# A nanobody against a nuclear transport factor 2 family protein

A lone lysine is the only charged residue in an otherwise hydrophobic and polar site on the target, a nuclear transport factor 2 family protein from Sphingobacteriaceae. The site spans strands, helices and a loop, and the binder, a 124-residue nanobody, covers it mostly with CDR3. Every structure and outcome here is a prediction, and none rests on a binding measurement.

Target sequence: MDAAVTTYIDALNYGKIKGLSAVLDQDLKFTVSQGQTILNYNKTQMIESLKAQENIVQNCKTDYTMIESNPGQAIAKVTMKYDGFSKVNFVTLSNTSKGWKITNISSSYN

Starting nanobody: QVQLVESGGGLVQPGGSLRLSCAASGFTSSLKTVAWFRQAPGKEREGVSWLKTGDGSTTYVDSVKDRFTISRHNANNTVYLQMNMLKPEDTAIYYCAASDLNVKIGIMLDFFYWGQGTQVTVSS

Folding the sequences together gives this model.
Amino acid sequence: MDAAVTTYIDALNYGKIKGLSAVLDQDLKFTVSQGQTILNYNKTQMIESLKAQENIVQNCKTDYTMIESNPGQAIAKVTMKYDGFSKVNFVTLSNTSKGWKITNISSSYN
Amino acid sequence: QVQLVESGGGLVQPGGSLRLSCAASGFTSSLKTVAWFRQAPGKEREGVSWLKTGDGSTTYVDSVKDRFTISRHNANNTVYLQMNMLKPEDTAIYYCAASDLNVKIGIMLDFFYWGQGTQVTVSS
């Protein structure tokens, strides 16, 4: 499960798209909240957005913590720190027959 | 789904001008931020200019202030970058980007839609 989160962080920070699709569930739900606005994207939309920035290094420091973990499910809090603000992603993982998969990402914009 | 296509790049002499165009198609009514980015050879992609569609406010990096103007023509869903007094250091691939969010400066990841880029070369 740490490997799936690290793969996601590498895609965010360094544009390293290789292996990203394999750690995302086919029915991934990616939700972004900003103020009273809620936007939903699917796996294809998320991958296409990140591919457009392939190999681009983001100017932020990213840390994560596992805030919930059991044999079948985990939740990671991924914090991206920019100069003067942060973006927080709650990442839900499930242990499937094909390994740990990210099933939901909830992102908020500080 | 939103698609962006840039045009208007080319070779220009120092001191010259170019106008870049970014044609948007698809579900463009939800867009809240449009921007131009550029990437010079061997350098990181950097923001150049941002436009908020809600109030029309614009932001520029210091290196292009008073030389570049971002604008939007709603009737044809086109965003422009007028580039005047061009310098060799403006040589780069220029990318149009857009988001359904009010994107804070410095968060490139929140631009979900990107064009393929158009080359601008400033050389005598």

Residues are numbered sequentially along each chain, with no antibody numbering scheme. Each variant is built on the best design so far, called the template, and compared with it. All swaps are in the binder.

## The middle of CDR3

The first swap, V103I, adds a carbon to a valine that has no steady contact with the target. The variant ranks worse. Isoleucine finds no lasting partner either, so the contacts do not explain the drop.

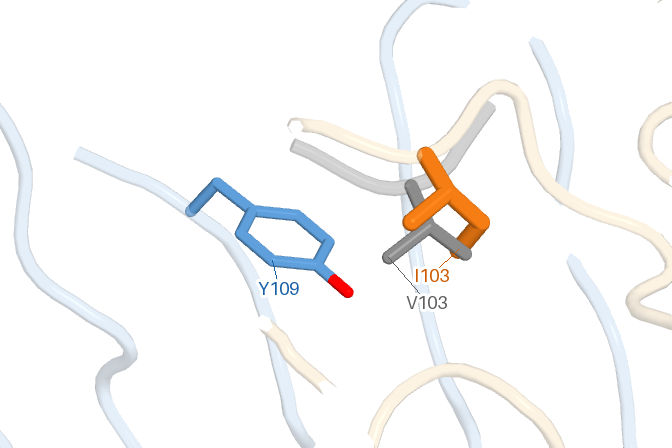
V103I near target Tyr109, with the old side chain in gray, the new one in orange and target residues in blue. Dashes in these pictures mark polar contacts in a single prediction; the text follows the consensus of the predictions, so the two can differ.

K104R replaces a lysine that lies against target Phe85. Computed binding goes up, and this variant becomes the template. Arginine meets the same ring and keeps the positive charge, but its flat guanidinium group may suit an aromatic surface better.

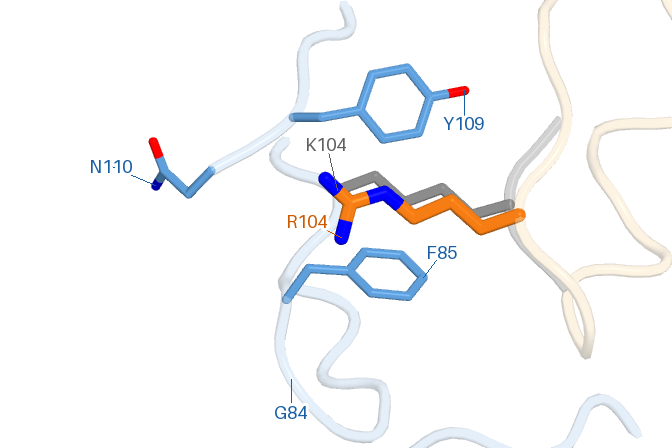
K104R beside target Gly84, Phe85, Tyr109 and Asn110.

Binder Leu109 nestles among target Leu12, Gln58 and Met80, and its backbone hydrogen-bonds to Gln58. With L109N, the design scores below the template. Asparagine keeps its contact with Gln58 and adds a backbone bond to target Gln53, but loses Leu12 and Met80. A polar amide is probably a poor match for this greasy pocket.

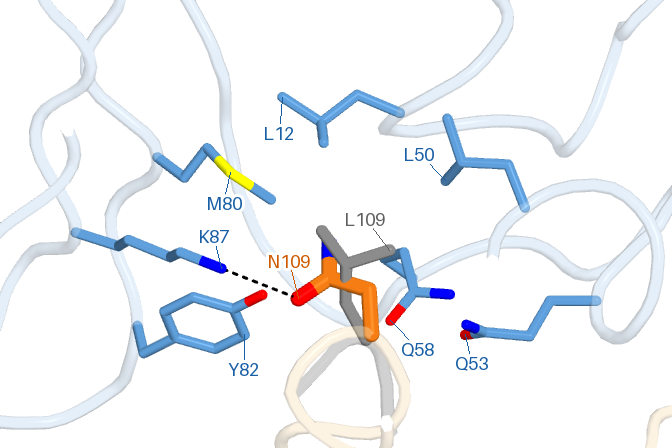
L109N among target Leu12, Gln53, Gln58 and Met80.

N102R changes a residue that bonds to target Gln34 through its backbone. The ranking is about the same, so the template stays. Arginine keeps that bond, and the binder's Met108 gains a backbone bond to target Gln53. A main-chain contact can survive a very different side chain, which may explain the tolerance.

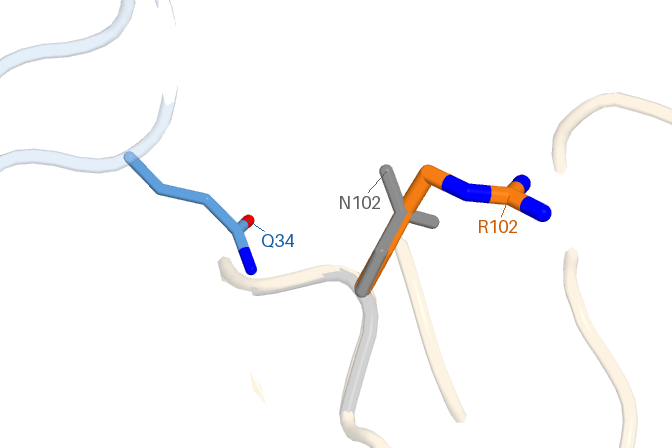
N102R next to target Gln34.

I107Y puts an aromatic ring where isoleucine rests on target Tyr82 and Phe85. This variant is expected to be a weaker binder. Tyrosine touches both rings, but its neighbours shift. Binder Leu109 picks up Tyr82 and Phe85 while losing target Leu12 and its bond to Gln58, and binder Lys32 loses its hydrogen bond to target Thr37. The extra bulk seems to unseat the loop.

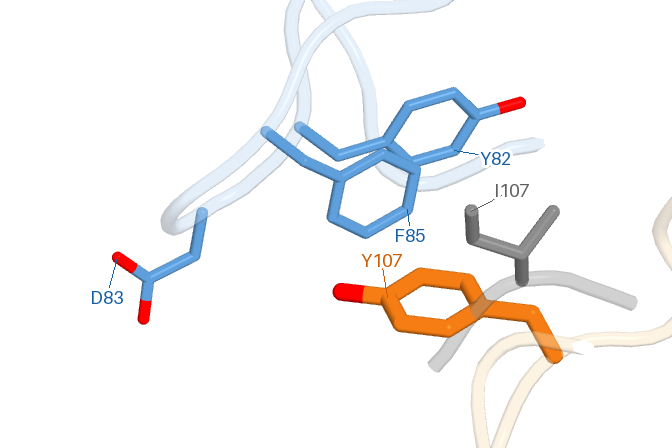
I107Y against target Tyr82, Asp83 and Phe85.

## Around target Tyr41 and Lys87

The next variant combines D55S, D100E and F112Y. Asp55, in CDR2, has no steady contact. Asp100 touches target Leu39 and hydrogen-bonds to Tyr41, while Phe112 lies against target Phe30, Tyr41, Gln45, Met46 and Ser49, with a backbone bond to Ser49. The trio ranks better and is carried into the template.

Ser55 remains out of contact, Glu100 keeps both of aspartate's interactions, and Tyr112 touches only Phe30, Tyr41 and Ser49. The contacts offer no clear reason for the gain, and no single swap can take the credit.

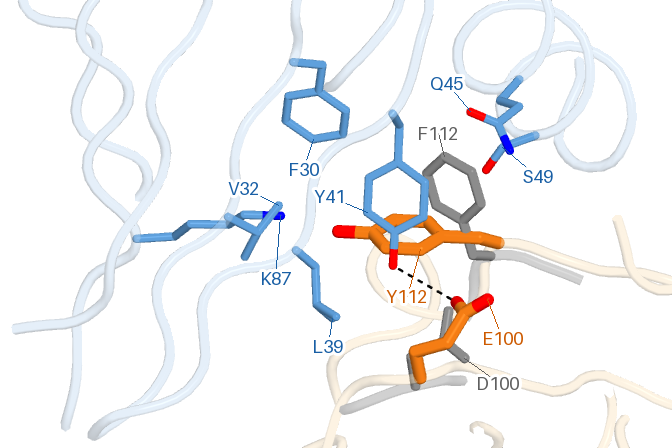
F112Y and D100E with target Phe30, Leu39, Tyr41 and Ser49.

I107K, D110E and Y112K come together. Ile107 sits on target Tyr82 and Phe85, and Tyr112 on Phe30, Tyr41 and Ser49. Asp110 forms a salt bridge with the site's lone lysine, Lys87, and both touches and hydrogen-bonds to target Tyr109. Computed binding falls sharply. The nanobody takes a different pose, in which none of the new residues has a steady contact. Two lysines in place of nonpolar surface could be costly, as could a longer acid, but their effects cannot be separated.

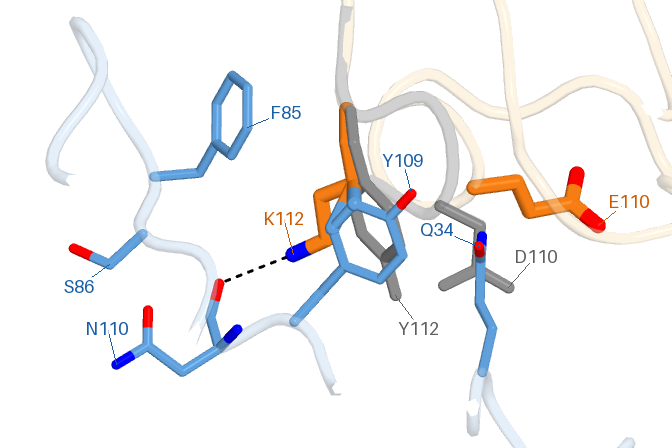
Y112K and D110E with the old binder laid onto the new pose, near target Gln34, Phe85 and Tyr109.

D110Y alone removes the acid that pairs with target Lys87 and bonds to Tyr109. The variant scores far below the template, and the prediction settles on no reliable pose. Tyrosine is much larger and cannot form the salt bridge, so this position probably needs charge, compactness or both.

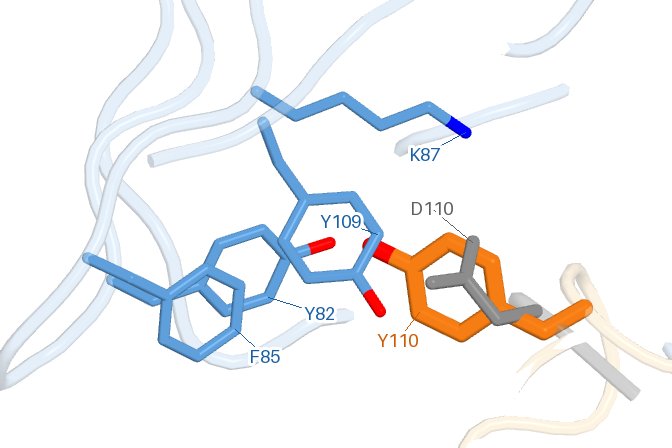
D110Y with target Tyr82, Phe85, Lys87 and Tyr109.

## The target's strands and the Met80 pocket

Another variant carries K32R, L101I and Y113S. In CDR1, Lys32 hydrogen-bonds to target Thr37. Leu101 lies across target Val32, Gln34 and Leu39, and Tyr113 only grazes target Tyr41. Together the swaps rank far worse.

Arg32 and Ser113 make no steady contact, and Ile101 keeps only Gln34. Other CDR3 residues gain backbone bonds to target Gln53 and Ser49, while framework Arg45 and Trp114 lose their contacts with target Ile56 and Gln53, respectively. A looser hold on the strands is a plausible cause, though this variant cannot assign it to one swap.

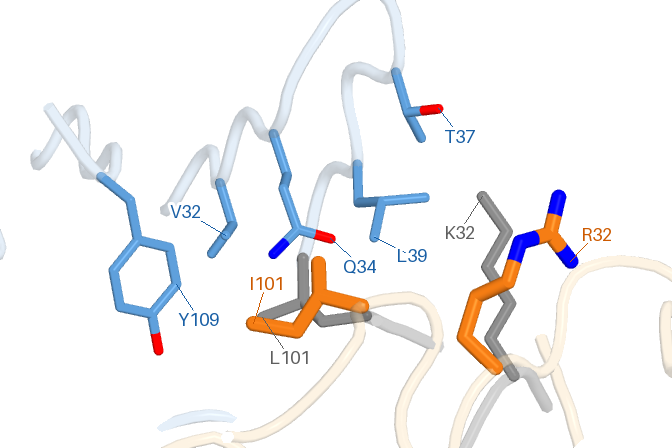
L101I and K32R near target Val32, Gln34, Thr37 and Leu39.

I105L rearranges a side chain that has no lasting contact with the target. Computed binding is essentially unchanged, and the swap is not kept. Leucine also stays clear of the target, so the difference in branching probably matters little here.

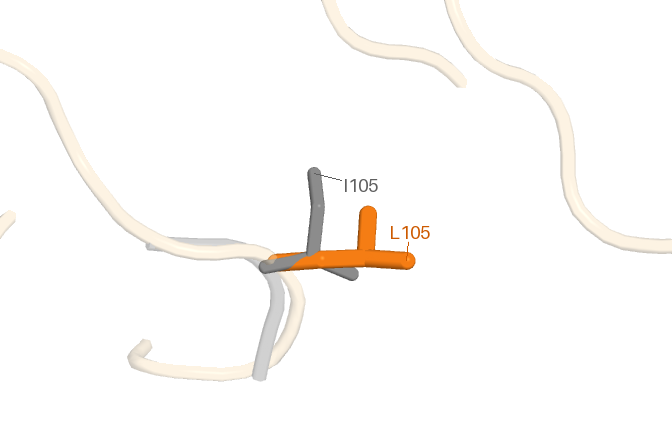
I105L, with no target residue close enough to be drawn.

Y112L removes the ring that meets target Phe30, Tyr41 and Ser49. The variant scores level with the template, which keeps its tyrosine. Leucine loses Phe30 but holds the other two, suggesting that a sizeable nonpolar side chain is enough at this position.

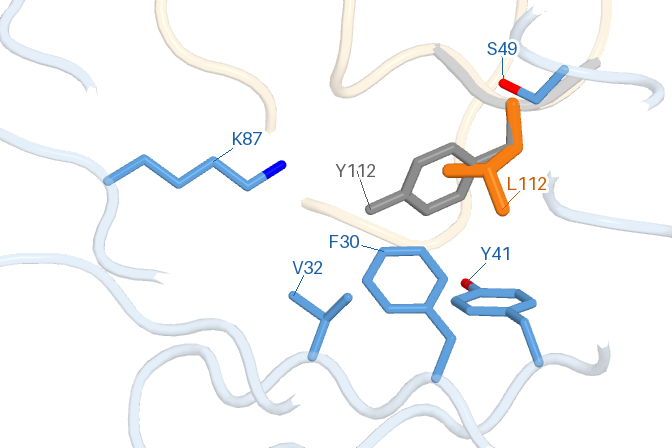
Y112L beside target Phe30, Tyr41 and Ser49.

L109M offers an unbranched side chain to the pocket where leucine meets target Leu12, Gln58 and Met80. It ranks worse. Methionine reaches all three and makes a backbone bond to Gln58, so no missing partner explains the result. Its flexible chain may fill the space less snugly or cost more to hold still.

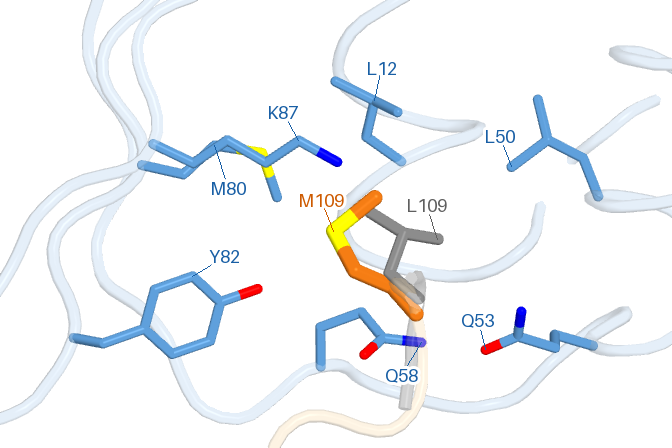
L109M among target Leu12, Gln58 and Met80.

L101I now appears alone, replacing the leucine that spans target Val32, Gln34 and Leu39. The design is expected to be a much weaker binder. Isoleucine keeps Val32 and Gln34 but loses Leu39, and new contacts from binder Arg104 and Ile107 to target Tyr109 do not compensate. Branching closer to the backbone probably spoils the fit. This swap is therefore enough to cause a large drop, and may account for much of the earlier one with K32R and Y113S.

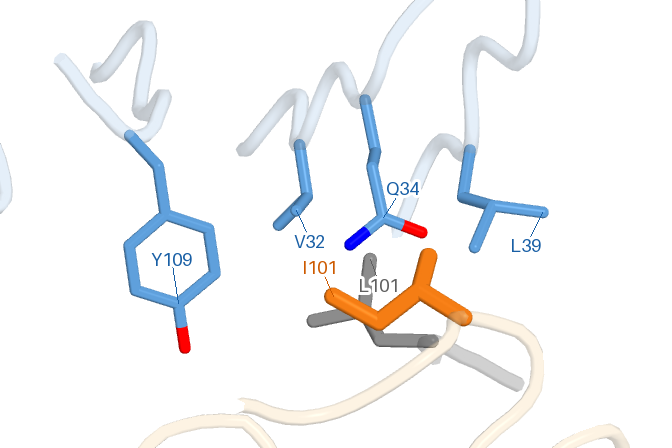
L101I against target Val32, Gln34 and Leu39.

## The Phe85 patch and its surroundings

I107V trims one carbon from the residue resting on target Tyr82 and Phe85. It scores above the template and takes its place. Valine still touches both rings, and binder Met108 gains a backbone bond to target Gln53. That bond also appears in variants that fare no better, so it is unlikely to be the whole explanation. Since tyrosine ranks worse here, a small side chain may simply let the loop settle more comfortably.

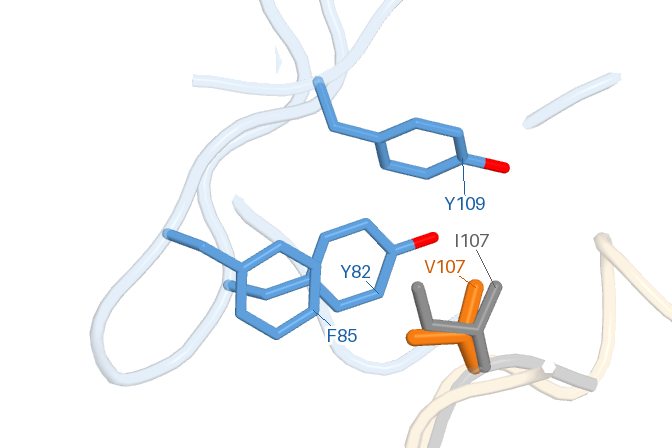
I107V with target Tyr82, Phe85 and Tyr109.

L101R, R104F and L109V change three contact points at once: Leu101 on target Val32, Gln34 and Leu39, Arg104 on Phe85, and Leu109 on Leu12, Gln58 and Met80. Computed binding goes down steeply, and no trustworthy pose emerges. Both leucines have already proved sensitive to milder swaps, so their loss is a likely contributor, but the share of each change is unknown.

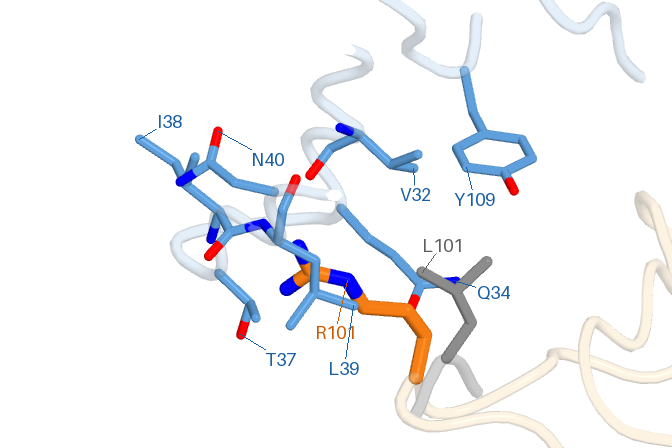
L101R with the variant laid onto the earlier design's pose, near target Val32, Gln34 and Leu39.

R104Q puts a neutral amide in place of the arginine lying against target Phe85. The variant ranks far worse. Glutamine still touches Phe85 and adds target Tyr109, so lost contacts are not the explanation. With arginine above lysine and glutamine well below arginine, the position appears to favor a long, positive side chain, perhaps for a cation–π interaction with the ring.

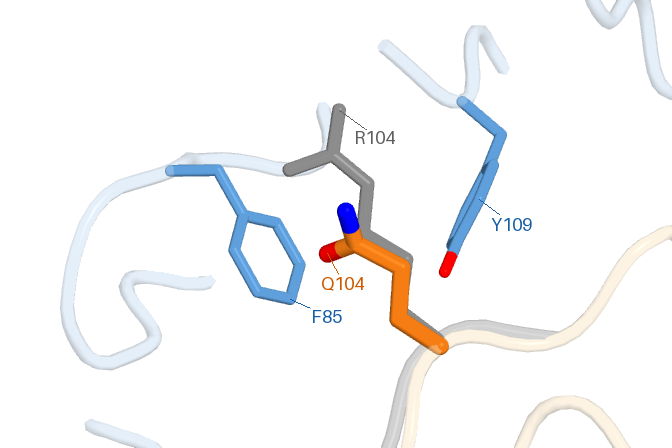
R104Q beside target Phe85 and Tyr109.

L109Y brings a ring to the position where leucine touches target Leu12, Gln58 and Met80 and makes a backbone bond to Gln58. The result is expected to be a far weaker binder. Tyrosine keeps Gln58 and Met80 and reaches target Leu50 and Lys87, but gives up Leu12 and the backbone bond. Binder Met108 also loses its bond to target Gln53, and Asp110 no longer rests against target Tyr109. The ring is probably too large for the pocket and displaces its neighbours.

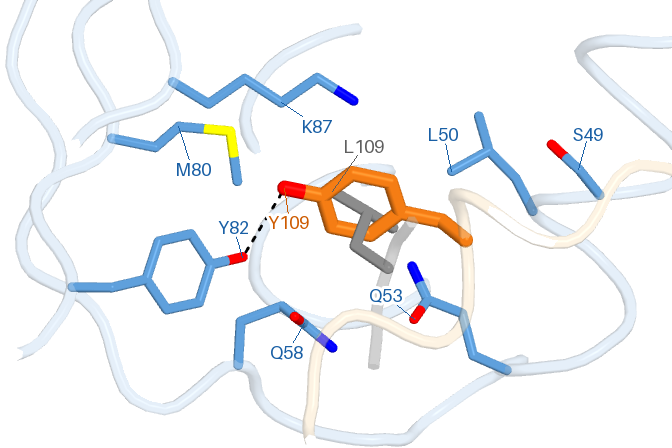
L109Y among target Leu50, Gln58, Met80 and Lys87.

E100I, R104D and V107K alter the glutamate that touches target Leu39 and bonds to Tyr41, the arginine on Phe85, and the valine on Tyr82 and Phe85. This variant scores far below the template and yields no dependable pose. The swaps remove a hydrogen-bond acceptor, reverse a charge and put a charge on a hydrophobic patch, and any of these could contribute.

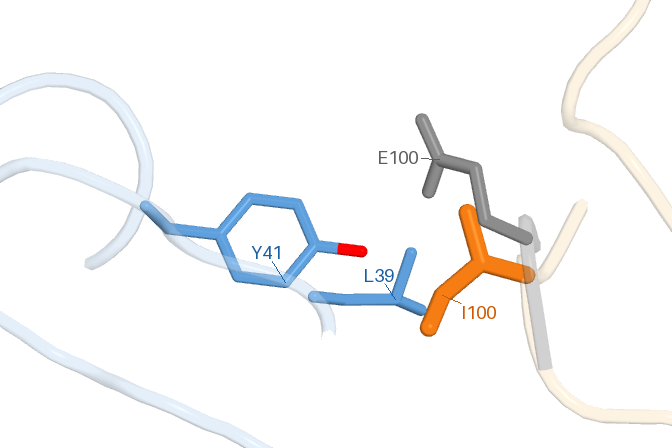
E100I with the variant laid onto the earlier design's pose, near target Leu39 and Tyr41.

## The whole interface

The best design carries D55S, D100E, K104R, I107V and F112Y. It ranks far better than the starting nanobody, and its interface is predicted with confidence.

Final nanobody: QVQLVESGGGLVQPGGSLRLSCAASGFTSSLKTVAWFRQAPGKEREGVSWLKTGSGSTTYVDSVKDRFTISRHNANNTVYLQMNMLKPEDTAIYYCAASELNVRIGVMLDFYYWGQGTQVTVSS

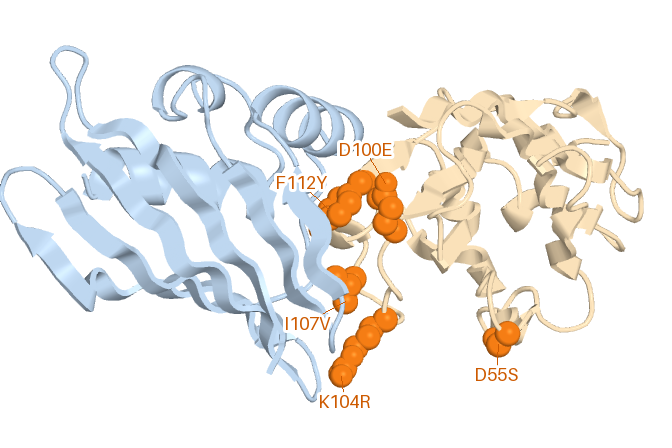
The final complex, with the target in pale blue, the binder in pale orange and the side chains that differ from the start as orange spheres.

The predictions favor two leucines as the binder's anchors: Leu101 across target Val32, Gln34 and Leu39, and Leu109 in the pocket of target Leu12, Gln58 and Met80. Shape seems to matter as much as hydrophobicity, since even isoleucine at 101 or methionine at 109 lowers computed binding. Around target Phe85, they favor arginine at binder position 104 and a small valine at 107, which also meets Tyr82. Asp110 is best kept as the partner of target Lys87 and Tyr109.

In the model, binder Glu100 supports this core by bonding to target Tyr41, as does Lys32 to Thr37, while framework Arg45 and Trp114 cover the region from target Ala52 to Ile56. There is more freedom at binder positions 102 and 105, and 112 accepts leucine as well as an aromatic ring. The predictions argue against tyrosine at 107, 109 or 110, a polar amide at 104 or 109, and isoleucine at 103, even though that position makes no steady contact.